Researcher: The target is a bacterial putative ribose-5-phosphate isomerase B: MSKTIVIGSDHGGFNLKKVLIEALQDWGYTVEDEGPDCLDSCDYPLFAAKVVDKIKADNEKLGVLICGTGQGMTMTANRMGVRAALCTNEFLARMSREHNDARILCLGERVTGQGVALGILKAFLETDFGGDRHQRRIDLIDTVSK

The starting binder is an antibody Fv: VH: EVQLVESGGGLIQPGGSLRLSCVVSGFDIDDYAMSWIRQAPGKGLEWVSVIGIFGQTQYADSVKGRFTISRDSSQNTLYLQMNSLRAEDTAVYYCARNKLLRLAWGQGTLVTVSS VL: DIQMTQSPSPLSASVGDRVTITCQASQDISDYLNWYQQKPGKAPKLLIHDATTLEAGVPSRFSGSGSGTDFTFTISSLQPEDIATYYCQQSKKWPLTFGGGTKVEIK

Folding the sequences together gives this model.
Amino acid sequence: MSKTIVIGSDHGGFNLKKVLIEALQDWGYTVEDEGPDCLDSCDYPLFAAKVVDKIKADNEKLGVLICGTGQGMTMTANRMGVRAALCTNEFLARMSREHNDARILCLGERVTGQGVALGILKAFLETDFGGDRHQRRIDLIDTVSK
Amino acid sequence: EVQLVESGGGLIQPGGSLRLSCVVSGFDIDDYAMSWIRQAPGKGLEWVSVIGIFGQTQYADSVKGRFTISRDSSQNTLYLQMNSLRAEDTAVYYCARNKLLRLAWGQGTLVTVSS
Amino acid sequence: DIQMTQSPSPLSASVGDRVTITCQASQDISDYLNWYQQKPGKAPKLLIHDATTLEAGVPSRFSGSGSGTDFTFTISSLQPEDIATYYCQQSKKWPLTFGGGTKVEIK
Repeated sequence: MSKTIVIGSDHGGFNLKKVLIEALQDWGYTVEDEGPDCLDSCDYPLFAAKVVDKIKADNEKLGVLICGTGQGMTMTANRMGVRAALCTNEFLARMSREHNDARILCLGERVTGQGVALGILKAFLETDFGGDRHQRRIDLIDTVSK
Repeated sequence: EVQLVESGGGLIQPGGSLRLSCVVSGFDIDDYAMSWIRQAPGKGLEWVSVIGIFGQTQYADSVKGRFTISRDSSQNTLYLQMNSLRAEDTAVYYCARNKLLRLAWGQGTLVTVSS
Repeated sequence: DIQMTQSPSPLSASVGDRVTITCQASQDISDYLNWYQQKPGKAPKLLIHDATTLEAGVPSRFSGSGSGTDFTFTISSLQPEDIATYYCQQSKKWPLTFGGGTKVEIK
């Protein structure tokens, strides 16, 4: 079970990021905040890359990326080769872990209210990968992409 | 008002067992990581164990395999089951809540392990 | 685990003295460091969090500084009620760990 969560956002996800950090800390997780520290406009791919690099470096870590809709963060992380799931509900969060071994949860601050986002994050963190036939399909994701 | 009240301490012989309890109020025990921290007489503070909200646990090496942290959400109570007690386990045991990486402490319960 | 080394231990000073306690972490903990005061028979009381931020109601004679691995706690003018043992505690990662403590006594 992961003990460290790597989190990042852009300016559009900054406020939700702060709410999630507080909750993660209260839940007993070490949090590595890759930024930003303020609401100033910034480029989401740069912060996505910081999180992805740490997830690649340590397979015991999980990540969280937040922007306005979550779409740009999701696209960037997946193009960099780490399975990222954009989740708008708890079922998607559970399935992304159980079936797809997603390593990064993506959220949109303009899409998902804070209470719902906390529930999505909880579901993501409490759910383990199911293994077995799911592993084979995940391996295919990597081979068909390159 | 946040309160943490430990109980279950006492005098026990080496090799014995005790279960400590910590009843909390002013917050839901399921919302925060909870710890046991101990202090031998005249000595410093030593973290003993933590339980996260999903039941994930960690233990100090000195107690691993002998102590078990748990909680009962319906009674808002944290537990520490202490088995195979040794003289060096003699300490005041504090219950603590972690919020924003800061600890709120109970007043402690004394465990004395002596022949 | 992150080891916390605290000095001096113990410390004697006169009322009105400037008291300095240091704490060193075995690895970079940024500003994730707390300072606690413990009086005999009592639970520790949080004085400073995030290395430099005073808890509400804590007198301004207490201060903290530092980041990374080296941290300092200062009492600018020691008062009789400040007789206590002071602990640093890193809050960067589990398990949380404490310095060995500094017992401050009046000469």

How does it sit, with residues numbered sequentially along each chain?

Modeller: Every structure and outcome here comes from computation, not measurement. The Fv gathers around target Gln25, Asp26 and Trp27, at the end of a helix, and the loop that follows. The backbones of VH Ala33, Ile53 and Leu100 form hydrogen bonds with that helix end. VH Phe54 rests against target Tyr29, Lys122, Leu125 and Glu126, while VL Trp94 covers target Gly28.

Researcher: Take VH Asn98→Leu, Leu100→Ile and Leu101→Val together. The original residues respectively hydrogen-bond to the target's Gln25 backbone, bond to its Asp26 and lean on its Gln25. Which ranks higher, variant or start?

Modeller: The start is predicted to bind far more strongly and remains the incumbent. The variant has no reliable placement. Leucine cannot make asparagine's side-chain hydrogen bond, and beta-branched residues may distort CDR-H3, but the effects cannot be separated.

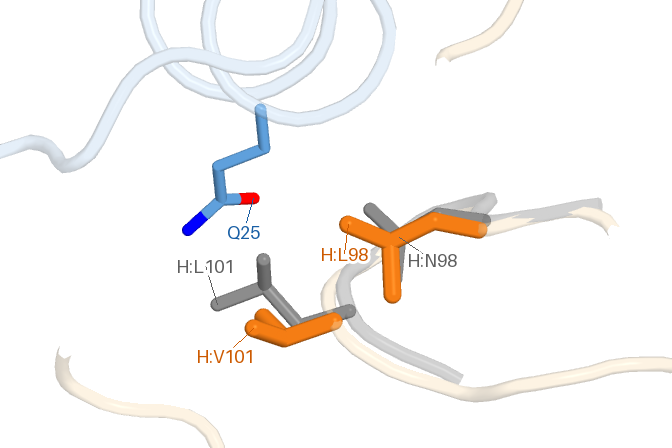
VH Leu101→Val and Asn98→Leu near target Gln25, with old side chains gray, new ones orange and target residues blue. Here and below, any dashes link polar atoms that lie close in one sampled model; the text counts only contacts that most of the models share.

Researcher: VH Ile53 lies against target Trp27, and their backbones share a hydrogen bond. What is the expected effect of VH Ile53→Asp?

Modeller: It is expected to diminish binding greatly. No convincing pose emerges. A carboxylate is probably a poor substitute for a hydrophobic side chain beside an indole ring, where it would have to shed water.

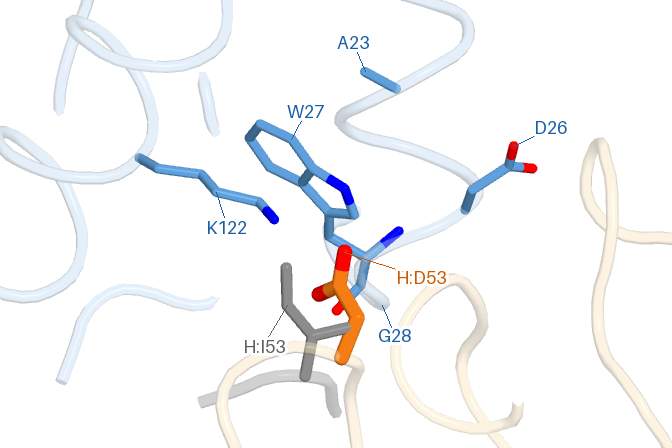
VH Ile53→Asp beside target Asp26, Trp27 and Lys122.

Researcher: VH Ala33 hydrogen-bonds to target Asp26, backbone to backbone. Would VH Ala33→Pro be worth keeping?

Modeller: No, predicted binding declines sharply, and the docking becomes uncertain. Proline has no amide hydrogen and restricts the backbone, either of which could spoil this close approach.

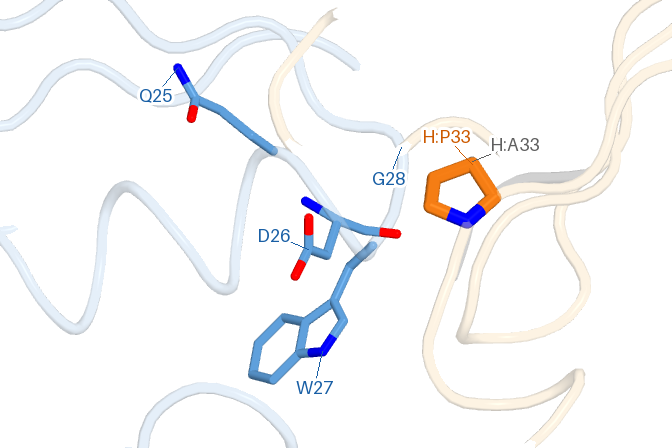
VH Ala33→Pro near target Gln25 through Gly28.

Researcher: VH Asp31 grazes target Trp27, VH Leu101 contacts target Gln25, and VL Tyr32 has no consistent partner. Would ordering VH Asp31→Ala and Leu101→Ile with VL Tyr32→Trp give me a better binder?

Modeller: No, a much worse one is predicted. Without a dependable pose, contacts cannot explain why, and no single replacement can be blamed.

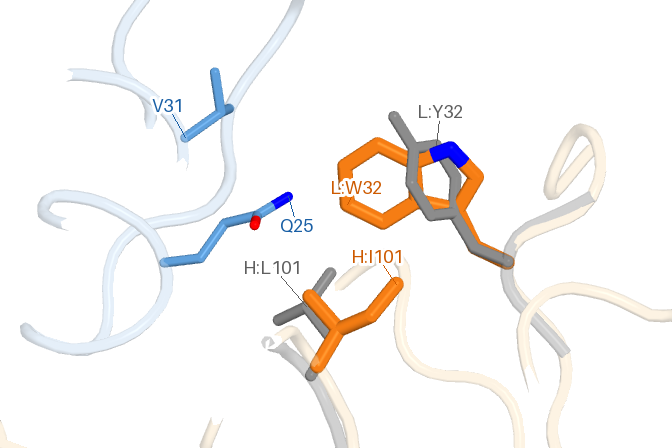
VH Leu101→Ile and VL Tyr32→Trp with target Gln25 and Val31.

Researcher: Would VH Leu101→Pro alone, replacing the leucine against target Gln25, be a step backward?

Modeller: Yes, modelled binding worsens, though less drastically than in the preceding variants. The placement is unclear. Proline may both give up leucine's packing and constrain CDR-H3 unfavorably.

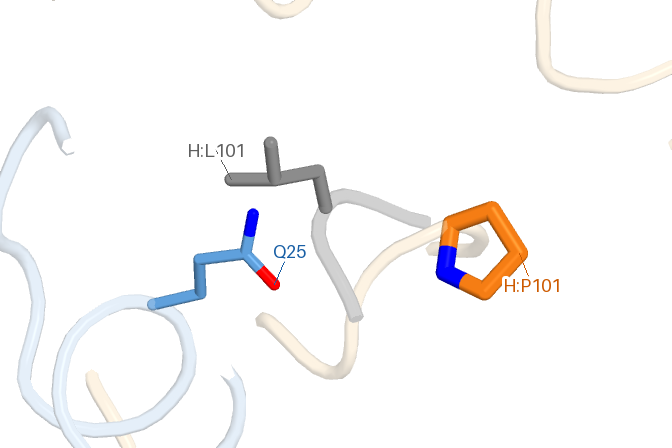
VH Leu101→Pro beside target Gln25.

Researcher: VH Asn98→Asp changes the amide that bonds to the backbone of target Gln25. Stronger or weaker?

Modeller: Far weaker in the prediction, with no trustworthy pose. Aspartate has nearly the same shape, but its side chain cannot donate a hydrogen bond, and it brings negative charge near target Asp26. Both could contribute.

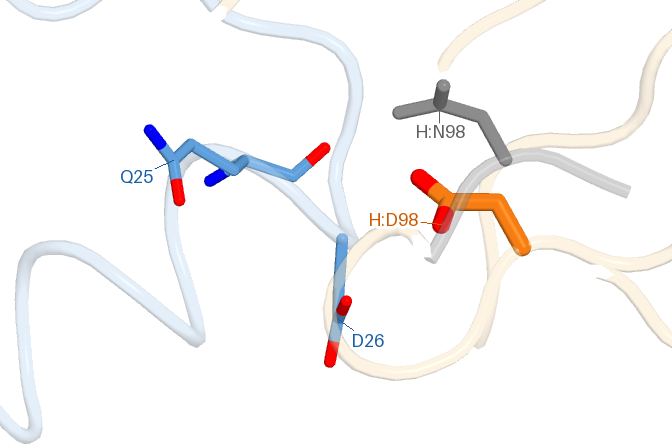
VH Asn98→Asp with target Gln25 and Asp26.

Researcher: Now combine VH Asp31→Leu, Asn98→His and Leu101→Gly. The first position skims target Trp27, and the others engage target Gln25. How does this rank against the incumbent?

Modeller: The incumbent, still the starting design, is computed to bind much more strongly. The variant's position is unresolved. Histidine may misplace the hydrogen-bond donor, and glycine removes a packing side chain, but neither is isolated here.

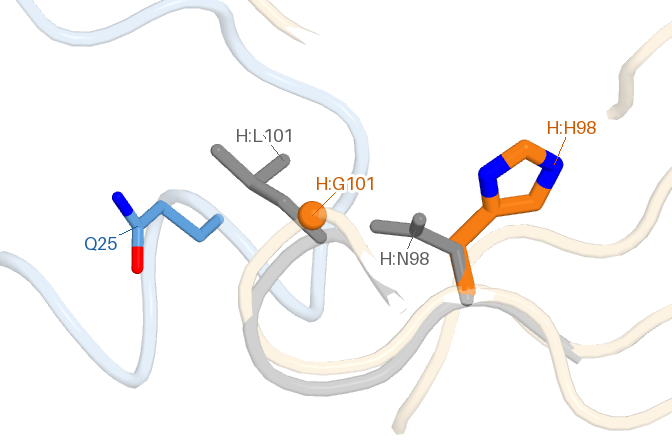
VH Leu101→Gly and Asn98→His around target Gln25.

Researcher: VH Lys99 only brushes target Asp26. What effect should I expect from VH Lys99→Tyr?

Modeller: It is expected to enhance binding greatly, and this variant becomes the incumbent. The tyrosine itself still hardly reaches target Asp26. However, VH Ala33 now sits against target Trp27, and VH Asn98 gains a hydrogen bond to the backbone of target Asp26. The benefit looks indirect, perhaps from a better-seated CDR-H3.

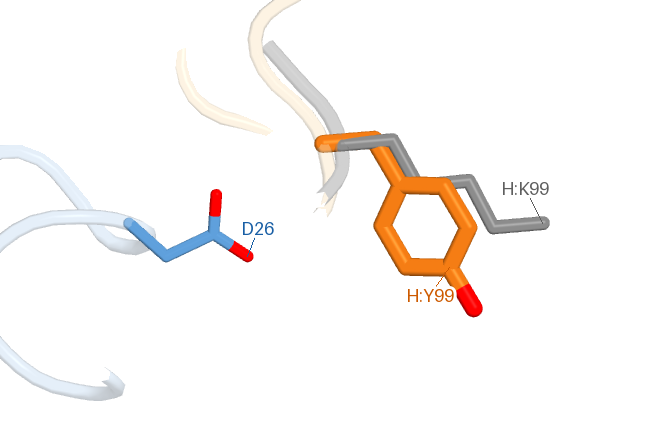
VH Lys99→Tyr near target Asp26.

Researcher: VL Ser91 makes no lasting contact with the target. Is VL Ser91→Asn worth adding?

Modeller: Yes, predicted binding improves, so it joins VH Tyr99 in the incumbent. The asparagine hydrogen-bonds to target Gln25, plausibly because it reaches farther than serine. Elsewhere, VH Gln56 settles against target Met1, and the VH Thr57 backbone bonds to target Lys3.

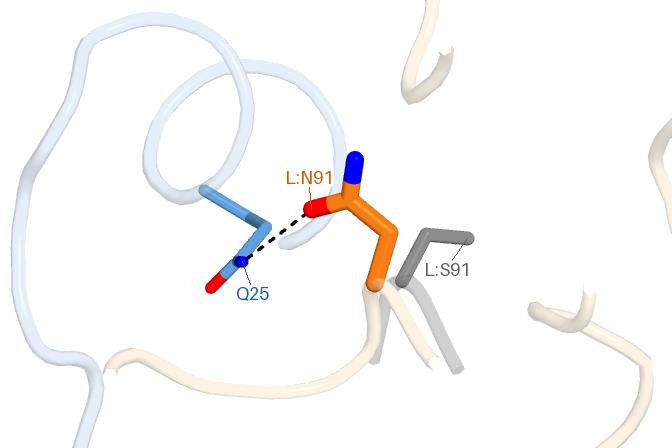
VL Ser91→Asn beside target Gln25.

Researcher: In this incumbent, VL Tyr32 contacts and hydrogen-bonds to target Glu22. VL Trp94 lies over target Gln25 and Gly28, bonding to the former's backbone, and VH Tyr99 grazes target Asp26. Would VH Tyr99→Glu with VL Tyr32→Glu and Trp94→Phe make a better binder?

Modeller: No, a far worse one is predicted, with no clear binding arrangement. The glutamates may be repelled by target Glu22 and Asp26, and phenylalanine lacks tryptophan's ring NH donor. Their shares of the loss are unknown.

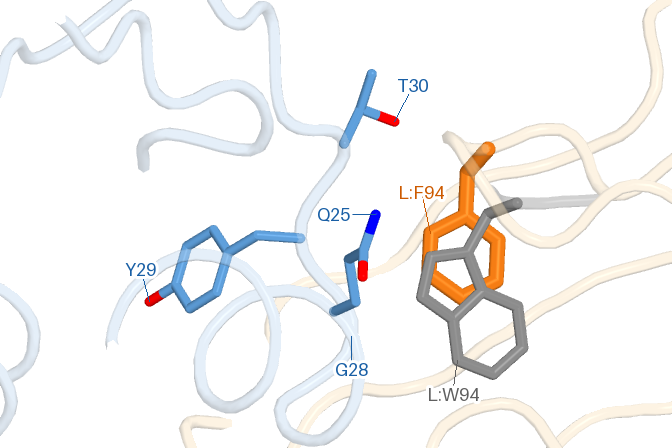
VL Trp94→Phe with target Gln25, Gly28, Tyr29 and Thr30.

Researcher: Would VL Tyr32→Asn, removing the ring and hydroxyl that meet target Glu22, be a step backward?

Modeller: No, the prediction is more like standing still, and the incumbent stays. Asparagine keeps a hydrogen bond to target Glu22 without the packing. VL Asn91 loses its side-chain bond to target Gln25, and VL Asp31 approaches the similarly charged target Glu22. The ring seems dispensable.

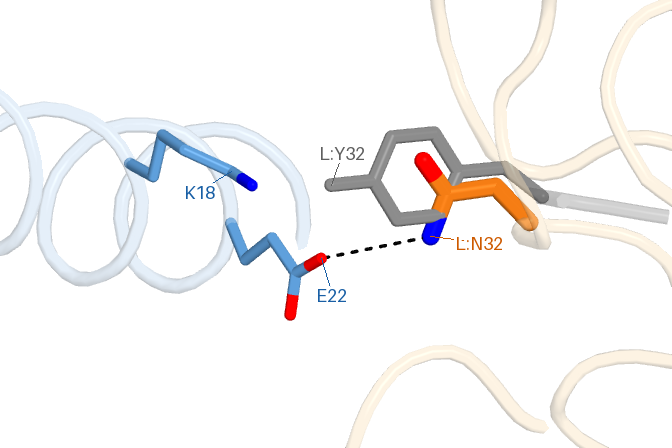
VL Tyr32→Asn near target Lys18 and Glu22.

Researcher: VL Leu96 makes only glancing contact with target Gln25. Is VL Leu96→Ile stronger or weaker?

Modeller: Neither; computed binding is about equal, so it is not adopted. Isoleucine's contact is just as marginal, although VH Leu101 loses its packing against target Asp26. This position apparently tolerates a similar hydrophobic residue.

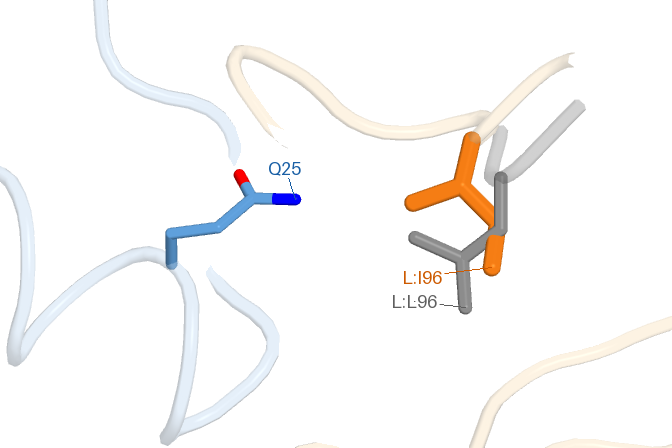
VL Leu96→Ile near target Gln25.

Researcher: The backbones of VH Thr57 and Leu100 bond to target Lys3 and Asp26 respectively, and VL Trp94 bonds to the backbone of target Gln25. Rank VH Thr57→Gln and Leu100→Tyr plus VL Trp94→Tyr against the incumbent.

Modeller: The incumbent is predicted to be far stronger. VH Tyr100 keeps its backbone bond, but VH Gln57 scarcely meets target Lys3, and VH Asn98 loses a bond to target Asp26. VL Tyr94 rests on target Gln25, Gly28 and Tyr29 without tryptophan's hydrogen bond. The lost bonds may together account for the decline.

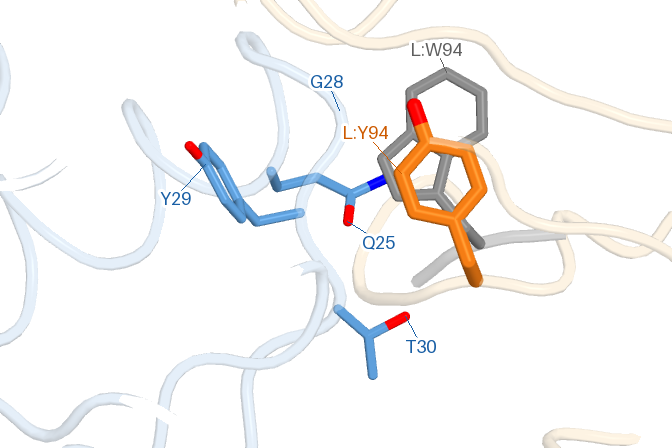
VL Trp94→Tyr with target Gln25, Gly28, Tyr29 and Thr30.

Researcher: VH Gln58 hydrogen-bonds to the target's Thr30 and Gly28 backbone, VH Asn98 to both backbone and side chain of target Asp26, and VL Tyr32 to target Glu22. What is expected from VH Gln58→Asn and Asn98→Gln with VL Tyr32→Asn?

Modeller: They are expected to enhance binding, and all three enter the incumbent. VH Gln98 bonds to the backbone of target Gln25 and lies along target Asp26. VH Asn58 and VL Asn32 merely skim target Thr30 and Glu22 respectively. Again VL Asn91 loses its side-chain bond, and VL Asp31 nears target Glu22.

With so many bonds lost, the contacts do not readily explain the gain. VL Tyr32→Asn was about neutral alone, which points toward the VH replacements or the combination. The longer amide at VH 98 may fit better, but no variant isolates it.

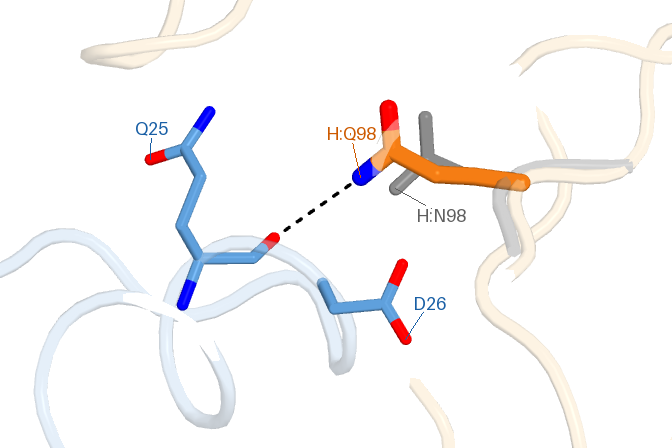
VH Asn98→Gln beside target Gln25 and Asp26.

Researcher: VH Gly52 lightly contacts target Trp27 and Gly28. Would VH Gly52→Arg be worth keeping?

Modeller: No, predicted binding falls steeply, and the Fv cannot be placed with confidence. There is probably no room for arginine where CDR-H2 runs so close to the target's backbone.

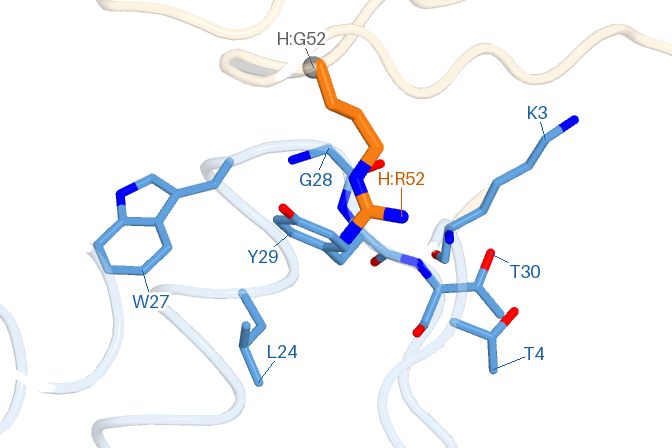
VH Gly52→Arg among target Lys3, Trp27, Gly28 and Tyr29.

Researcher: Which design is best overall?

Modeller: The incumbent carrying VH Gln58→Asn, Asn98→Gln and Lys99→Tyr with VL Tyr32→Asn and Ser91→Asn. Its interface is confidently modelled, and it is predicted to bind far better than the start.

Its sequence is: VH: EVQLVESGGGLIQPGGSLRLSCVVSGFDIDDYAMSWIRQAPGKGLEWVSVIGIFGQTNYADSVKGRFTISRDSSQNTLYLQMNSLRAEDTAVYYCARQYLLRLAWGQGTLVTVSS VL: DIQMTQSPSPLSASVGDRVTITCQASQDISDNLNWYQQKPGKAPKLLIHDATTLEAGVPSRFSGSGSGTDFTFTISSLQPEDIATYYCQQNKKWPLTFGGGTKVEIK

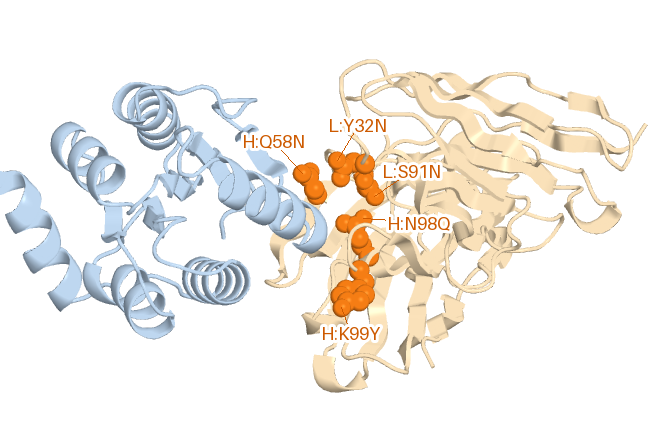
The final complex, with the target pale blue, the binder pale orange and side chains that differ from the start as orange spheres.

Researcher: What does this target want from a binder?

Modeller: The predictions favor hydrogen bonds around the helix end at target Gln25 to Trp27, flanked by hydrophobic packing. Many come from the binder's backbone, at VH Ile53, Leu100 and Leu101 and VL Asn91, with VH Thr57 holding target Lys3 nearby, so loop shape probably matters greatly.

For side chains, they favor a neutral amide at VH 98, asparagine at VL 91, and tyrosine over lysine at VH 99, despite its faint contact. They support keeping hydrophobic VH Ile53 against target Trp27, VH Leu101 along the helix, and VL Trp94, which both packs and donates a hydrogen bond, though it was replaced only in combinations. VH Phe54 and Gln56 make broad contacts but were never varied.

They argue against proline at VH 33 or 101, a bulky residue such as arginine at VH 52, and aspartate at VH 53 or 98, beside this already acidic stretch of the target.